# Designing a minibinder against a JAB domain-containing protein

The target is a JAB domain-containing protein from Rhodanobacteraceae.

Target sequence: MTTQLKCTPQIIETTLRHLREGGEHDVETVVLWLGHATAEVTQITEAYRPDQVATFDRFHISSEAMRAVMAHLRKTRAKIVAQVHSHPREAFHSAADDEWAIVRHAGAHSLVVPNFAEDTTLNNFFDQVAAYELSSDDRWMHIELRTALKLEEP

Starting binder: KLSKKEKEELLKRYEKEYDEKEREYDKVEDKAKKSGDPPPNDPEREKVYRQMMKVMPAYIAAYFQ

Predicted complex (target, then binder):
């Protein structure tokens, strides 16, 4: 049974703003969706961009930035629910994305935004973005974003 | 199930391992920058990047222990 994610439009808008900022410099960006889970519903409460060094086709999060992420999780008692990253072109999970995903706990989600989020908006988010869920077999399974993610009113 | 102390020790070990892998990656990136912009594909650079990136999910997963 796929756990349903819930977020406000603000979470999506903040995420897209971060991804576009990277795209202005021709680099991919990763944003983490933080939240709190129940058995059936995960409430996303924050779009968190760790400090990162990126190029057009890869990124890494510095040791200092990782320490900051972990400290933030302890302070807020949040979980990392999903990663959302940009591609220069098509939205799909490559073999490299499968291998290099930074969240790998069961039920983790991975969203891919095409074209450095250049034309992605709240209105077309569900049409443009590819979504994946990590199976118990450690495989990234393509899922329908419209069934996995529900928008809440602000 | 890990104790609070065991979990903290595990997190410190992954923090240290990530620091070490990042230092290795920084060295290969510095060499690549001297070779050109964009740098050419380099199997050693790719290998070190992959090693660093594999530590990250383990580090995050340790938080959930």
């Amino acid at each position: 049974m796929t756990t349903q994610l819930k977020c406000t439009p603000q979470i999506i808008e903040t995420t897209l703003r971060h991804l576009r900022e990277g795209g202005e410099h021709d680099v991919e960006t990763v944003v983490l969706w933080l939240g709190h889970a129940t058995a059936e519903v995960t409430q996303i409460t924050e779009a968190y961009r760790p400090d990162q060094v990126a190029t057009f086709d890869r990124f890494h999060i510095s040791s200092e930035a990782m320490r900051a992420v972990m400290a933030h999780l302890r302070k807020t008692r949040a979980k990392i629910v999903a990663q959302v990253h940009s591609h220069p072109r098509e939205a799909f999970h490559s073999a490299a994305d499968d291998e290099w995903a930074i969240v790998r706990h069961a039920g983790a989600h991975s969203l891919v935004v095409p074209n450095f989020a250049e034309d992605t908006t709240l209105n077309n988010f569900f049409d443009q973005v590819a979504a994946y869920e990590l199976s118990s077999d450690d495989r990234w399974m393509h899922i329908e974003l419209r069934t996995a993610l529900k928008l809440e009113e602000p | 199930k890990l104790s609070k102390k065991e979990k903290e020790e595990l997190l410190k070990r992954y923090e240290k391992e990530y620091d070490e892998k990042e230092r290795e990656y920084d060295k290969v990136e510095d060499k690549a920058k001297k070779s050109g912009d964009p740098p050419p594909n380099d199997p050693e650079r790719e290998k070190v990047y992959r090693q660093m990136m594999k530590v990250m999910p383990a580090y995050i997963a340790a938080y959930f222990q």

All structures and binding outcomes here are computed predictions, with no measurements behind them.

## Round 1: Glu46→Lys

Predicted affinity decreases with Glu46→Lys in the binder's second helix. The glutamate forms a salt bridge with target Arg58, whereas the lysine pairs with target Glu99 and lies against Trp100, in a different pose. Reversing the charge probably costs an anchor for the original orientation. The starting design remains the running best.

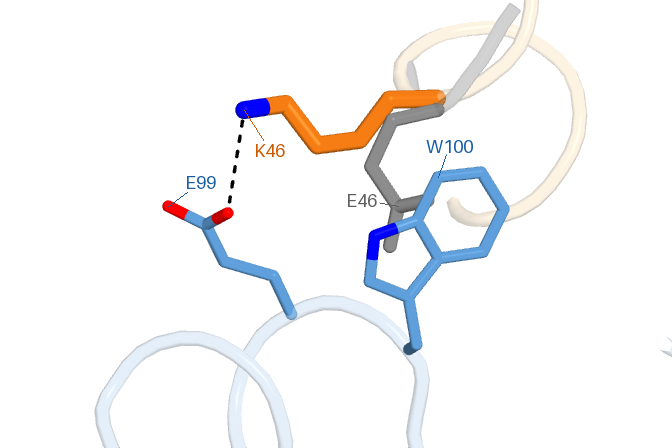
Glu46→Lys, with the old binder overlaid on the new pose, the old side chain gray, the new one orange, and target Glu99 and Trp100 blue. These views use one predicted model apiece and draw its polar contacts as dashes; the discussion ignores those that don't recur across predictions.

## Round 2: Glu22→Met

Glu22→Met, in the first helix, is predicted to be deleterious and is dropped. The glutamate hydrogen-bonds to target His60 and Ser63, while methionine only rests against Ser63 and Arg67. The pose shifts, and new polar contacts from binder Asp26 apparently fail to compensate.

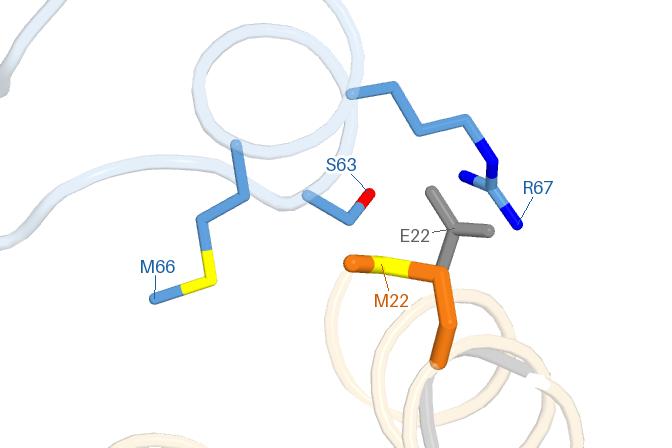
Glu22→Met near target Ser63, Met66 and Arg67, with the old binder overlaid on the new pose.

## Round 3: Tyr49→Gln and Tyr59→Ile

With Tyr49→Gln and Tyr59→Ile in the second helix, predicted affinity is far lower. In the running best, Tyr49 touches target Arg58 and Trp100 and hydrogen-bonds to the Phe59 backbone, while Tyr59 covers target Met66 and Met70. The variant cannot be placed reliably, so its contacts are unknown. Both tyrosines stay.

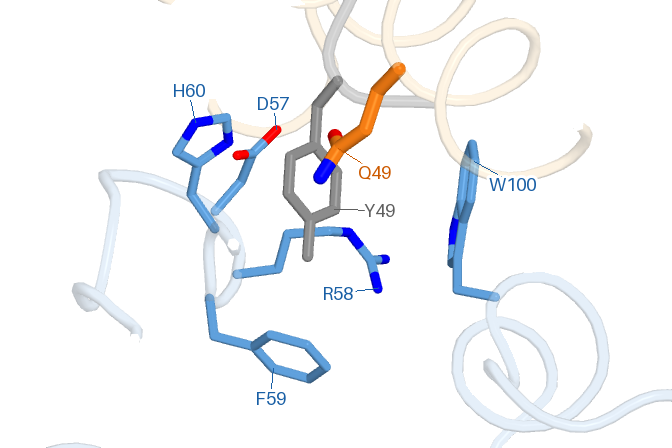
Tyr49→Gln with target Arg58, Phe59 and Trp100.

## Round 4: Ile60→Thr

The modelled interface improves with Ile60→Thr in the second helix, giving a new running best. Isoleucine contacts target Met66, Ile80 and Ile102. Threonine keeps the Ile80 contact and adds a hydrogen bond to the Ile102 backbone. Its methyl and hydroxyl groups seem to suit a site where nonpolar side chains border an available backbone group.

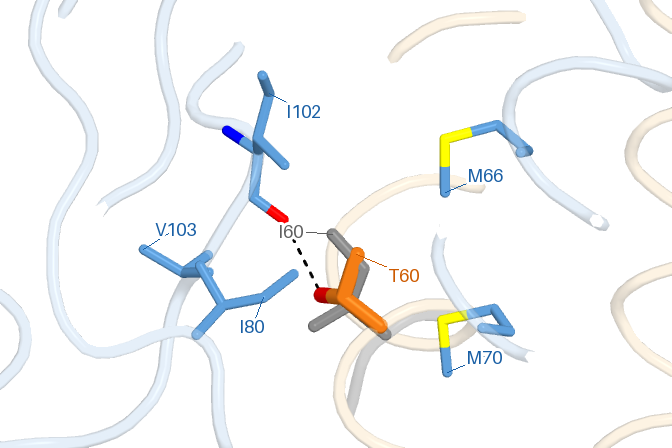
Ile60→Thr among target Met66, Ile80 and Ile102.

## Round 5: Tyr18→Phe and Phe64→Asn

Predicted affinity increases with Tyr18→Phe and Phe64→Asn, and both are carried forward. Without its hydroxyl, first-helix residue 18 gives up a hydrogen bond to the target Ile61 backbone, but in a shifted pose its ring reaches target Arg67 and Met70. At the end of the second helix, Phe64 merely leans on target Lys79 and His105, whereas Asn64 hydrogen-bonds with both and with the Ile80 backbone. Either mutation could account for the gain.

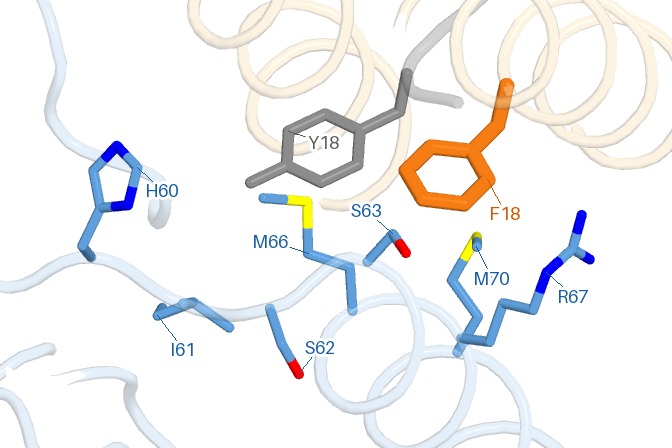
Tyr18→Phe beside target Ile61, Ser63, Met66, Arg67 and Met70.

## Round 6: Glu46→Trp and Tyr49→Phe

The second-helix pair Glu46→Trp and Tyr49→Phe is computed to be strongly unfavorable and is discarded. Glu46 loses its salt bridge to target Arg58, and Tyr49 its hydrogen bond to the target Ile61 backbone. Both new rings settle on target Met66 and Ile102 in a different pose, suggesting that the polar contacts help keep the helix in register.

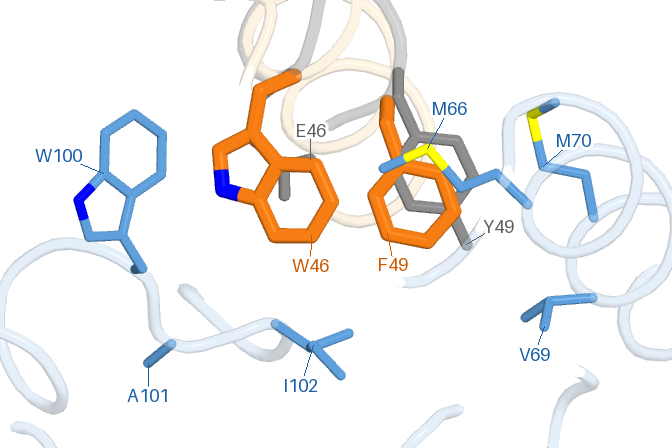
Tyr49→Phe and Glu46→Trp near target Met66, Trp100 and Ile102, with the old binder overlaid on the new pose.

## Round 7: Tyr59→Ile and Ala61→Gln

Tyr59→Ile with Ala61→Gln lowers predicted affinity sharply, so neither is kept. Isoleucine still touches target Met70 but cannot make the tyrosine's hydrogen bond to Arg74. Further along the second helix, glutamine lies against target His105, which alanine only grazes. The lost bond is a plausible cause, though the two effects are not separated.

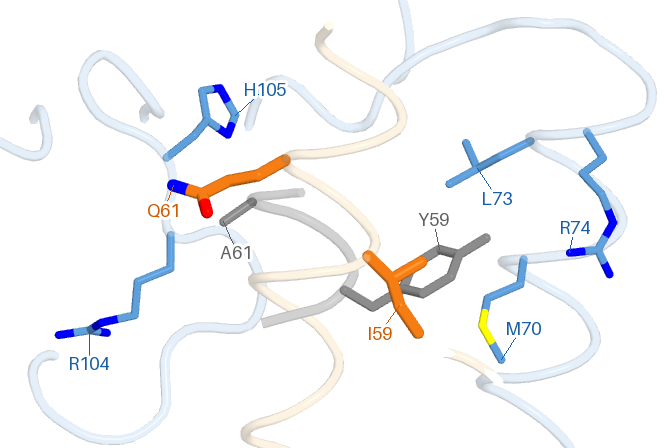
Tyr59→Ile and Ala61→Gln with target Met70, Arg74 and His105.

## Round 8: Glu8→Gln and Phe18→Trp

When the first helix takes Glu8→Gln and Phe18→Trp, the modelled interface deteriorates greatly. Residue 8 loses its salt bridge to target Arg74. Tryptophan retains target Ser63 and Met66 but, despite its size, no longer reaches Arg67 or Met70. The running best is unchanged.

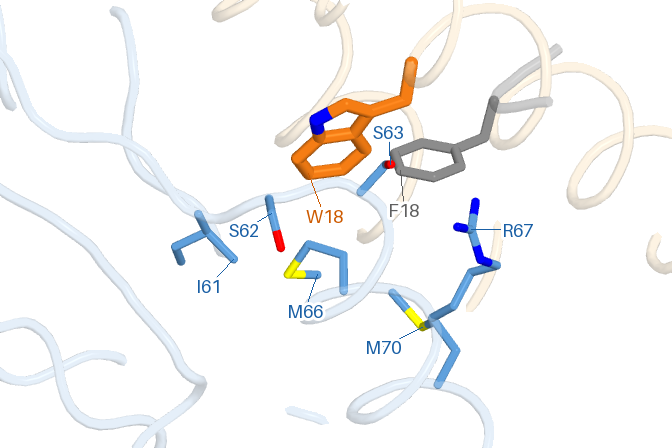
Phe18→Trp beside target Ser63, Met66, Arg67 and Met70.

## Round 9: Leu11→Ile and Phe18→Trp

Combining Leu11→Ile with Phe18→Trp is predicted to be highly deleterious, and the pair is set aside. Leu11, also in the first helix, ordinarily rests on target Arg74, but this variant has no dependable pose to interpret. Tryptophan is a suspect, although it has not been tested alone.

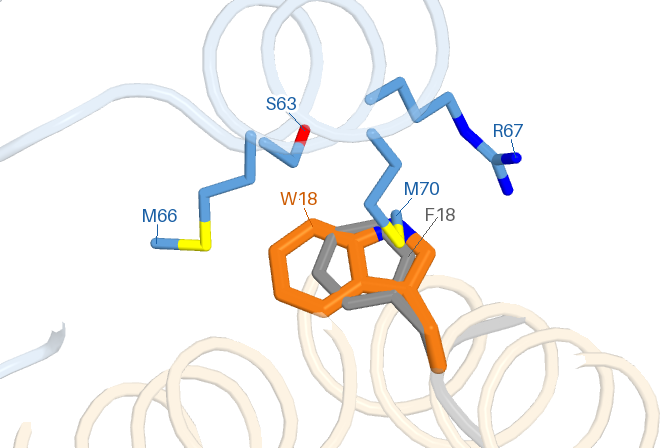
Phe18→Trp near target Met66, Arg67 and Met70, with the variant overlaid on the earlier pose.

## Round 10: Glu8→Gln

On its own, Glu8→Gln makes predicted affinity much lower. Glutamine is similar in size but uncharged, and the salt bridge to target Arg74 gives way to no lasting contact. Binder Leu11 also leaves that arginine. The charge therefore appears important, and its loss could suffice to explain round 8. Glu8 stays.

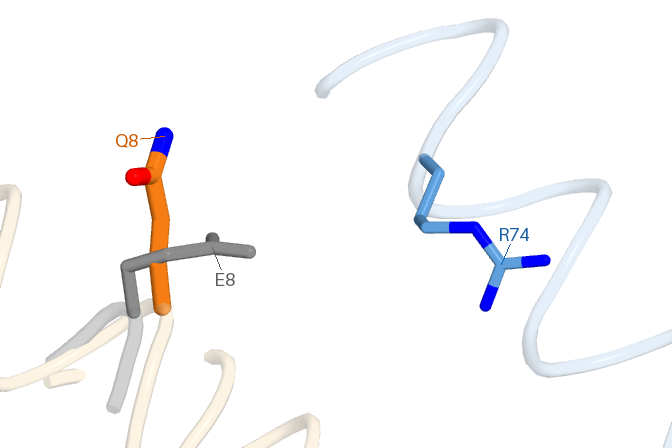
Glu8→Gln beside target Arg74.

## Round 11: Pro57→Arg

Pro57→Arg, in the second helix, is computed to be unfavorable and is not adopted. Proline sits against target Arg104. Arginine adds hydrogen bonds to the backbone of target Glu99 and Ala101, but brings its positive charge close to Arg104. Repulsion, along with lost contacts from binder Leu11 and Tyr59 to target Arg74, may outweigh the new bonds.

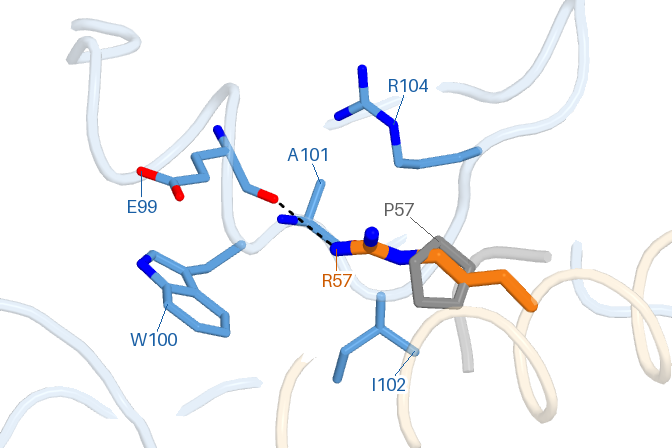
Pro57→Arg with target Glu99, Ala101 and Arg104.

## Round 12: Asp19→Met and Met52→Tyr

Predicted affinity decreases steeply with Asp19→Met in the first helix and Met52→Tyr in the second. Residue 19 loses its salt bridge to target Arg67, and residue 52 moves from target Ser63 to Met66. As the pose shifts, binder Glu8 and Glu15 also lose their bridges to target Arg74, which probably compounds the damage. Neither mutation is kept.

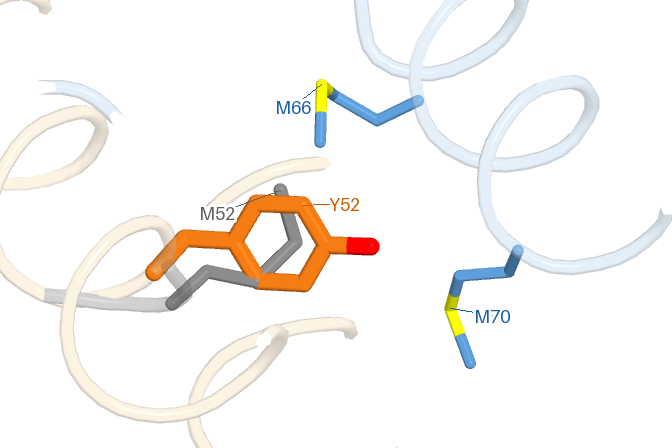
Met52→Tyr near target Met66 and Met70, with the old binder overlaid on the new pose.

## Round 13: Met53→Phe and Tyr63→Asn

Together, Met53→Phe and Tyr63→Asn in the second helix are predicted to be beneficial, and they join the running best. Methionine touches only target Met66, while phenylalanine also reaches Trp100 and Ile102, plausibly filling this hydrophobic patch better. Asparagine keeps the hydrogen bond to the target Ala78 backbone but gives up the tyrosine's packing and its bond to the Leu73 backbone. The credit belongs to the pair.

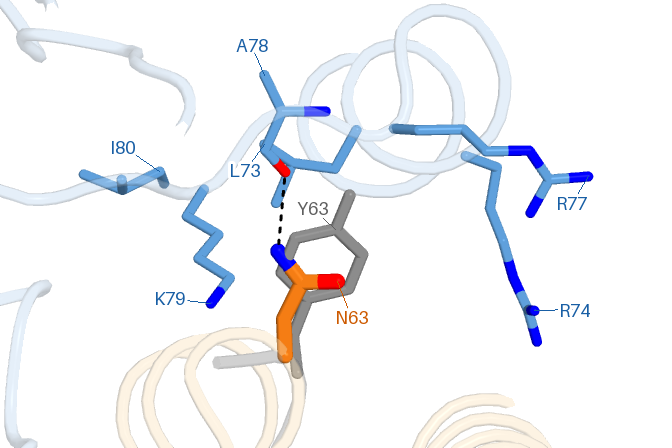
Tyr63→Asn among target Leu73, Arg74 and Ala78.

## Round 14: Lys54→Met and Met56→Phe

Lys54→Met with Met56→Phe, midway along the second helix, is predicted to be roughly neutral, so the running best stands. Residue 54 trades a hydrogen bond to the target Glu99 backbone for packing against Glu99 and Trp100. Phe56 retains target Met66, Val69 and Met70 and adds Ile102. Other contacts come and go, and the changes may simply cancel.

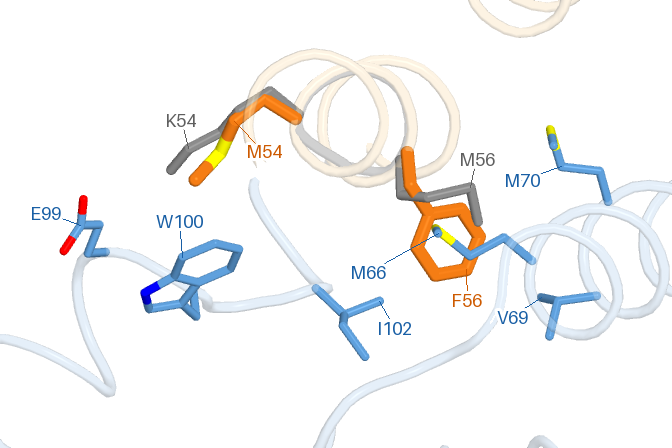
Met56→Phe and Lys54→Met with target Met66, Met70, Glu99, Trp100 and Ile102.

## Round 15: Phe18→Ile

The modelled interface deteriorates severely with Phe18→Ile. The ring spans target Met66, Arg67 and Met70, whereas isoleucine reaches only Met70. Hydrophobicity alone seems insufficient without the ring's reach and flat face, and Phe18 is retained.

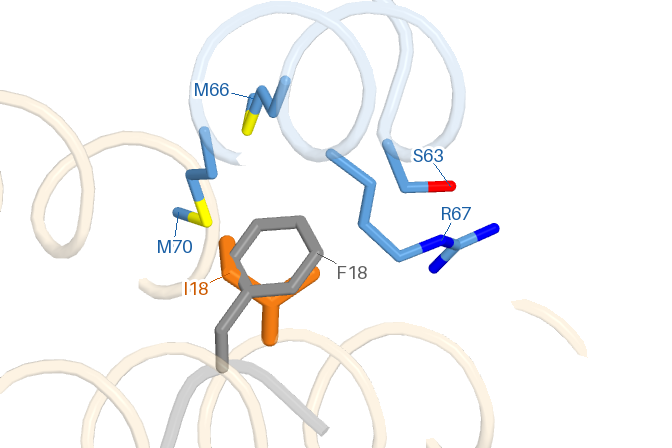
Phe18→Ile beside target Met66, Arg67 and Met70.

## Round 16: Pro40→Ala and Glu46→His

Predicted affinity is lower with Pro40→Ala, in the binder's loop, and Glu46→His, so both are dropped. Histidine replaces a like-charge encounter with target Asp57 by a hydrogen bond, which looks helpful. Alanine, however, hardly reaches target Phe56, where proline rests. Lost packing or a looser loop could be responsible, but histidine is not ruled out.

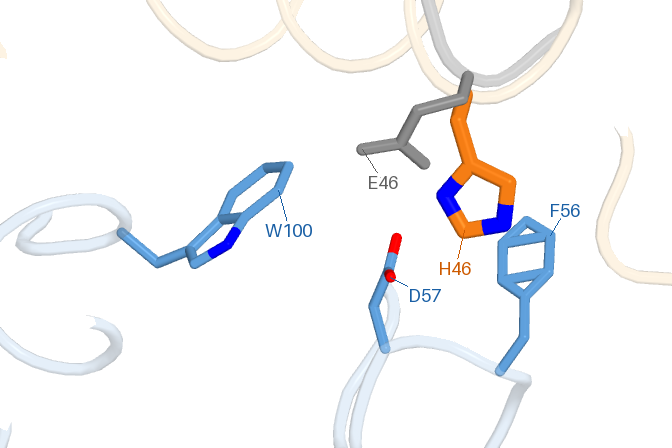
Glu46→His with target Phe56, Asp57 and Trp100.

## Round 17: Glu8→Arg and Arg50→Ile

Glu8→Arg with Arg50→Ile is computed to be very unfavorable, leaving the running best in place. Glu8 pairs with target Arg74, while second-helix Arg50 pairs with target Glu99 and lies against Trp100. Neither replacement holds a stable contact, and the pose shifts. The result agrees with round 10, but the share due to residue 50 is unknown.

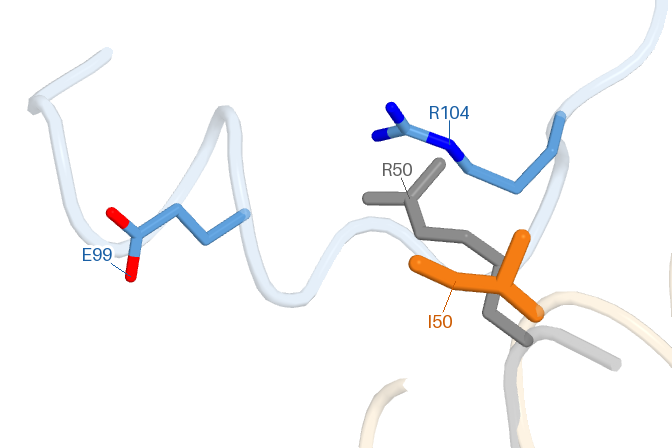
Arg50→Ile near target Glu99 and Arg104, with the old binder overlaid on the new pose.

## What this target wants from a binder

The overall best is the round 13 design, with far higher predicted affinity than the start and a confidently modelled interface. It carries Tyr18→Phe, Met53→Phe, Ile60→Thr, Tyr63→Asn and Phe64→Asn.

Final binder: KLSKKEKEELLKRYEKEFDEKEREYDKVEDKAKKSGDPPPNDPEREKVYRQMFKVMPAYTAANNQ

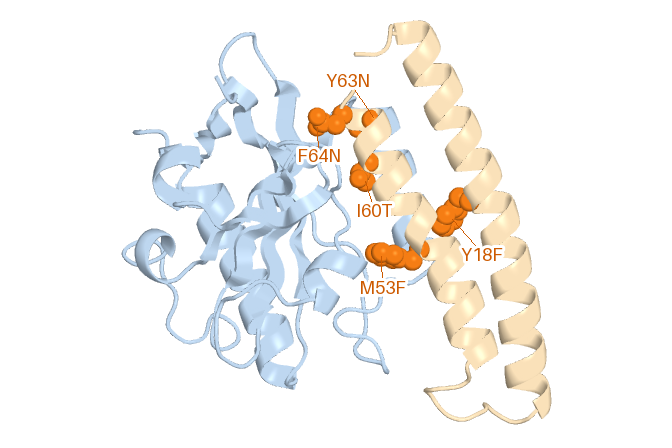
The final complex, with the target pale blue, the binder pale orange, and side chains that differ from the start as orange spheres.

The predictions favor a hydrophobic center over target Met66, Met70, Trp100 and Ile102, supplied by binder Phe18, Tyr49, Phe53, Met56 and Tyr59. The evidence is most direct for phenylalanine at position 18, since the others change only in pairs.

Around that center, they favor complementary charges: binder Glu8 and Glu15 facing target Arg74, binder Asp19 and Glu22 facing target Arg67, and binder Arg50 facing target Glu99. Single mutations support the acids at positions 8 and 22. Near the binder's C-terminus, they favor small hydrogen-bonding side chains, namely threonine at 60 and, less certainly, asparagine at 63 and 64.

The models argue against removing the first helix's acids, shrinking Phe18 to isoleucine, or placing lysine at 46 or arginine at 57. Every pair that replaces Tyr49 or Tyr59, or introduces tryptophan, also has much lower predicted affinity.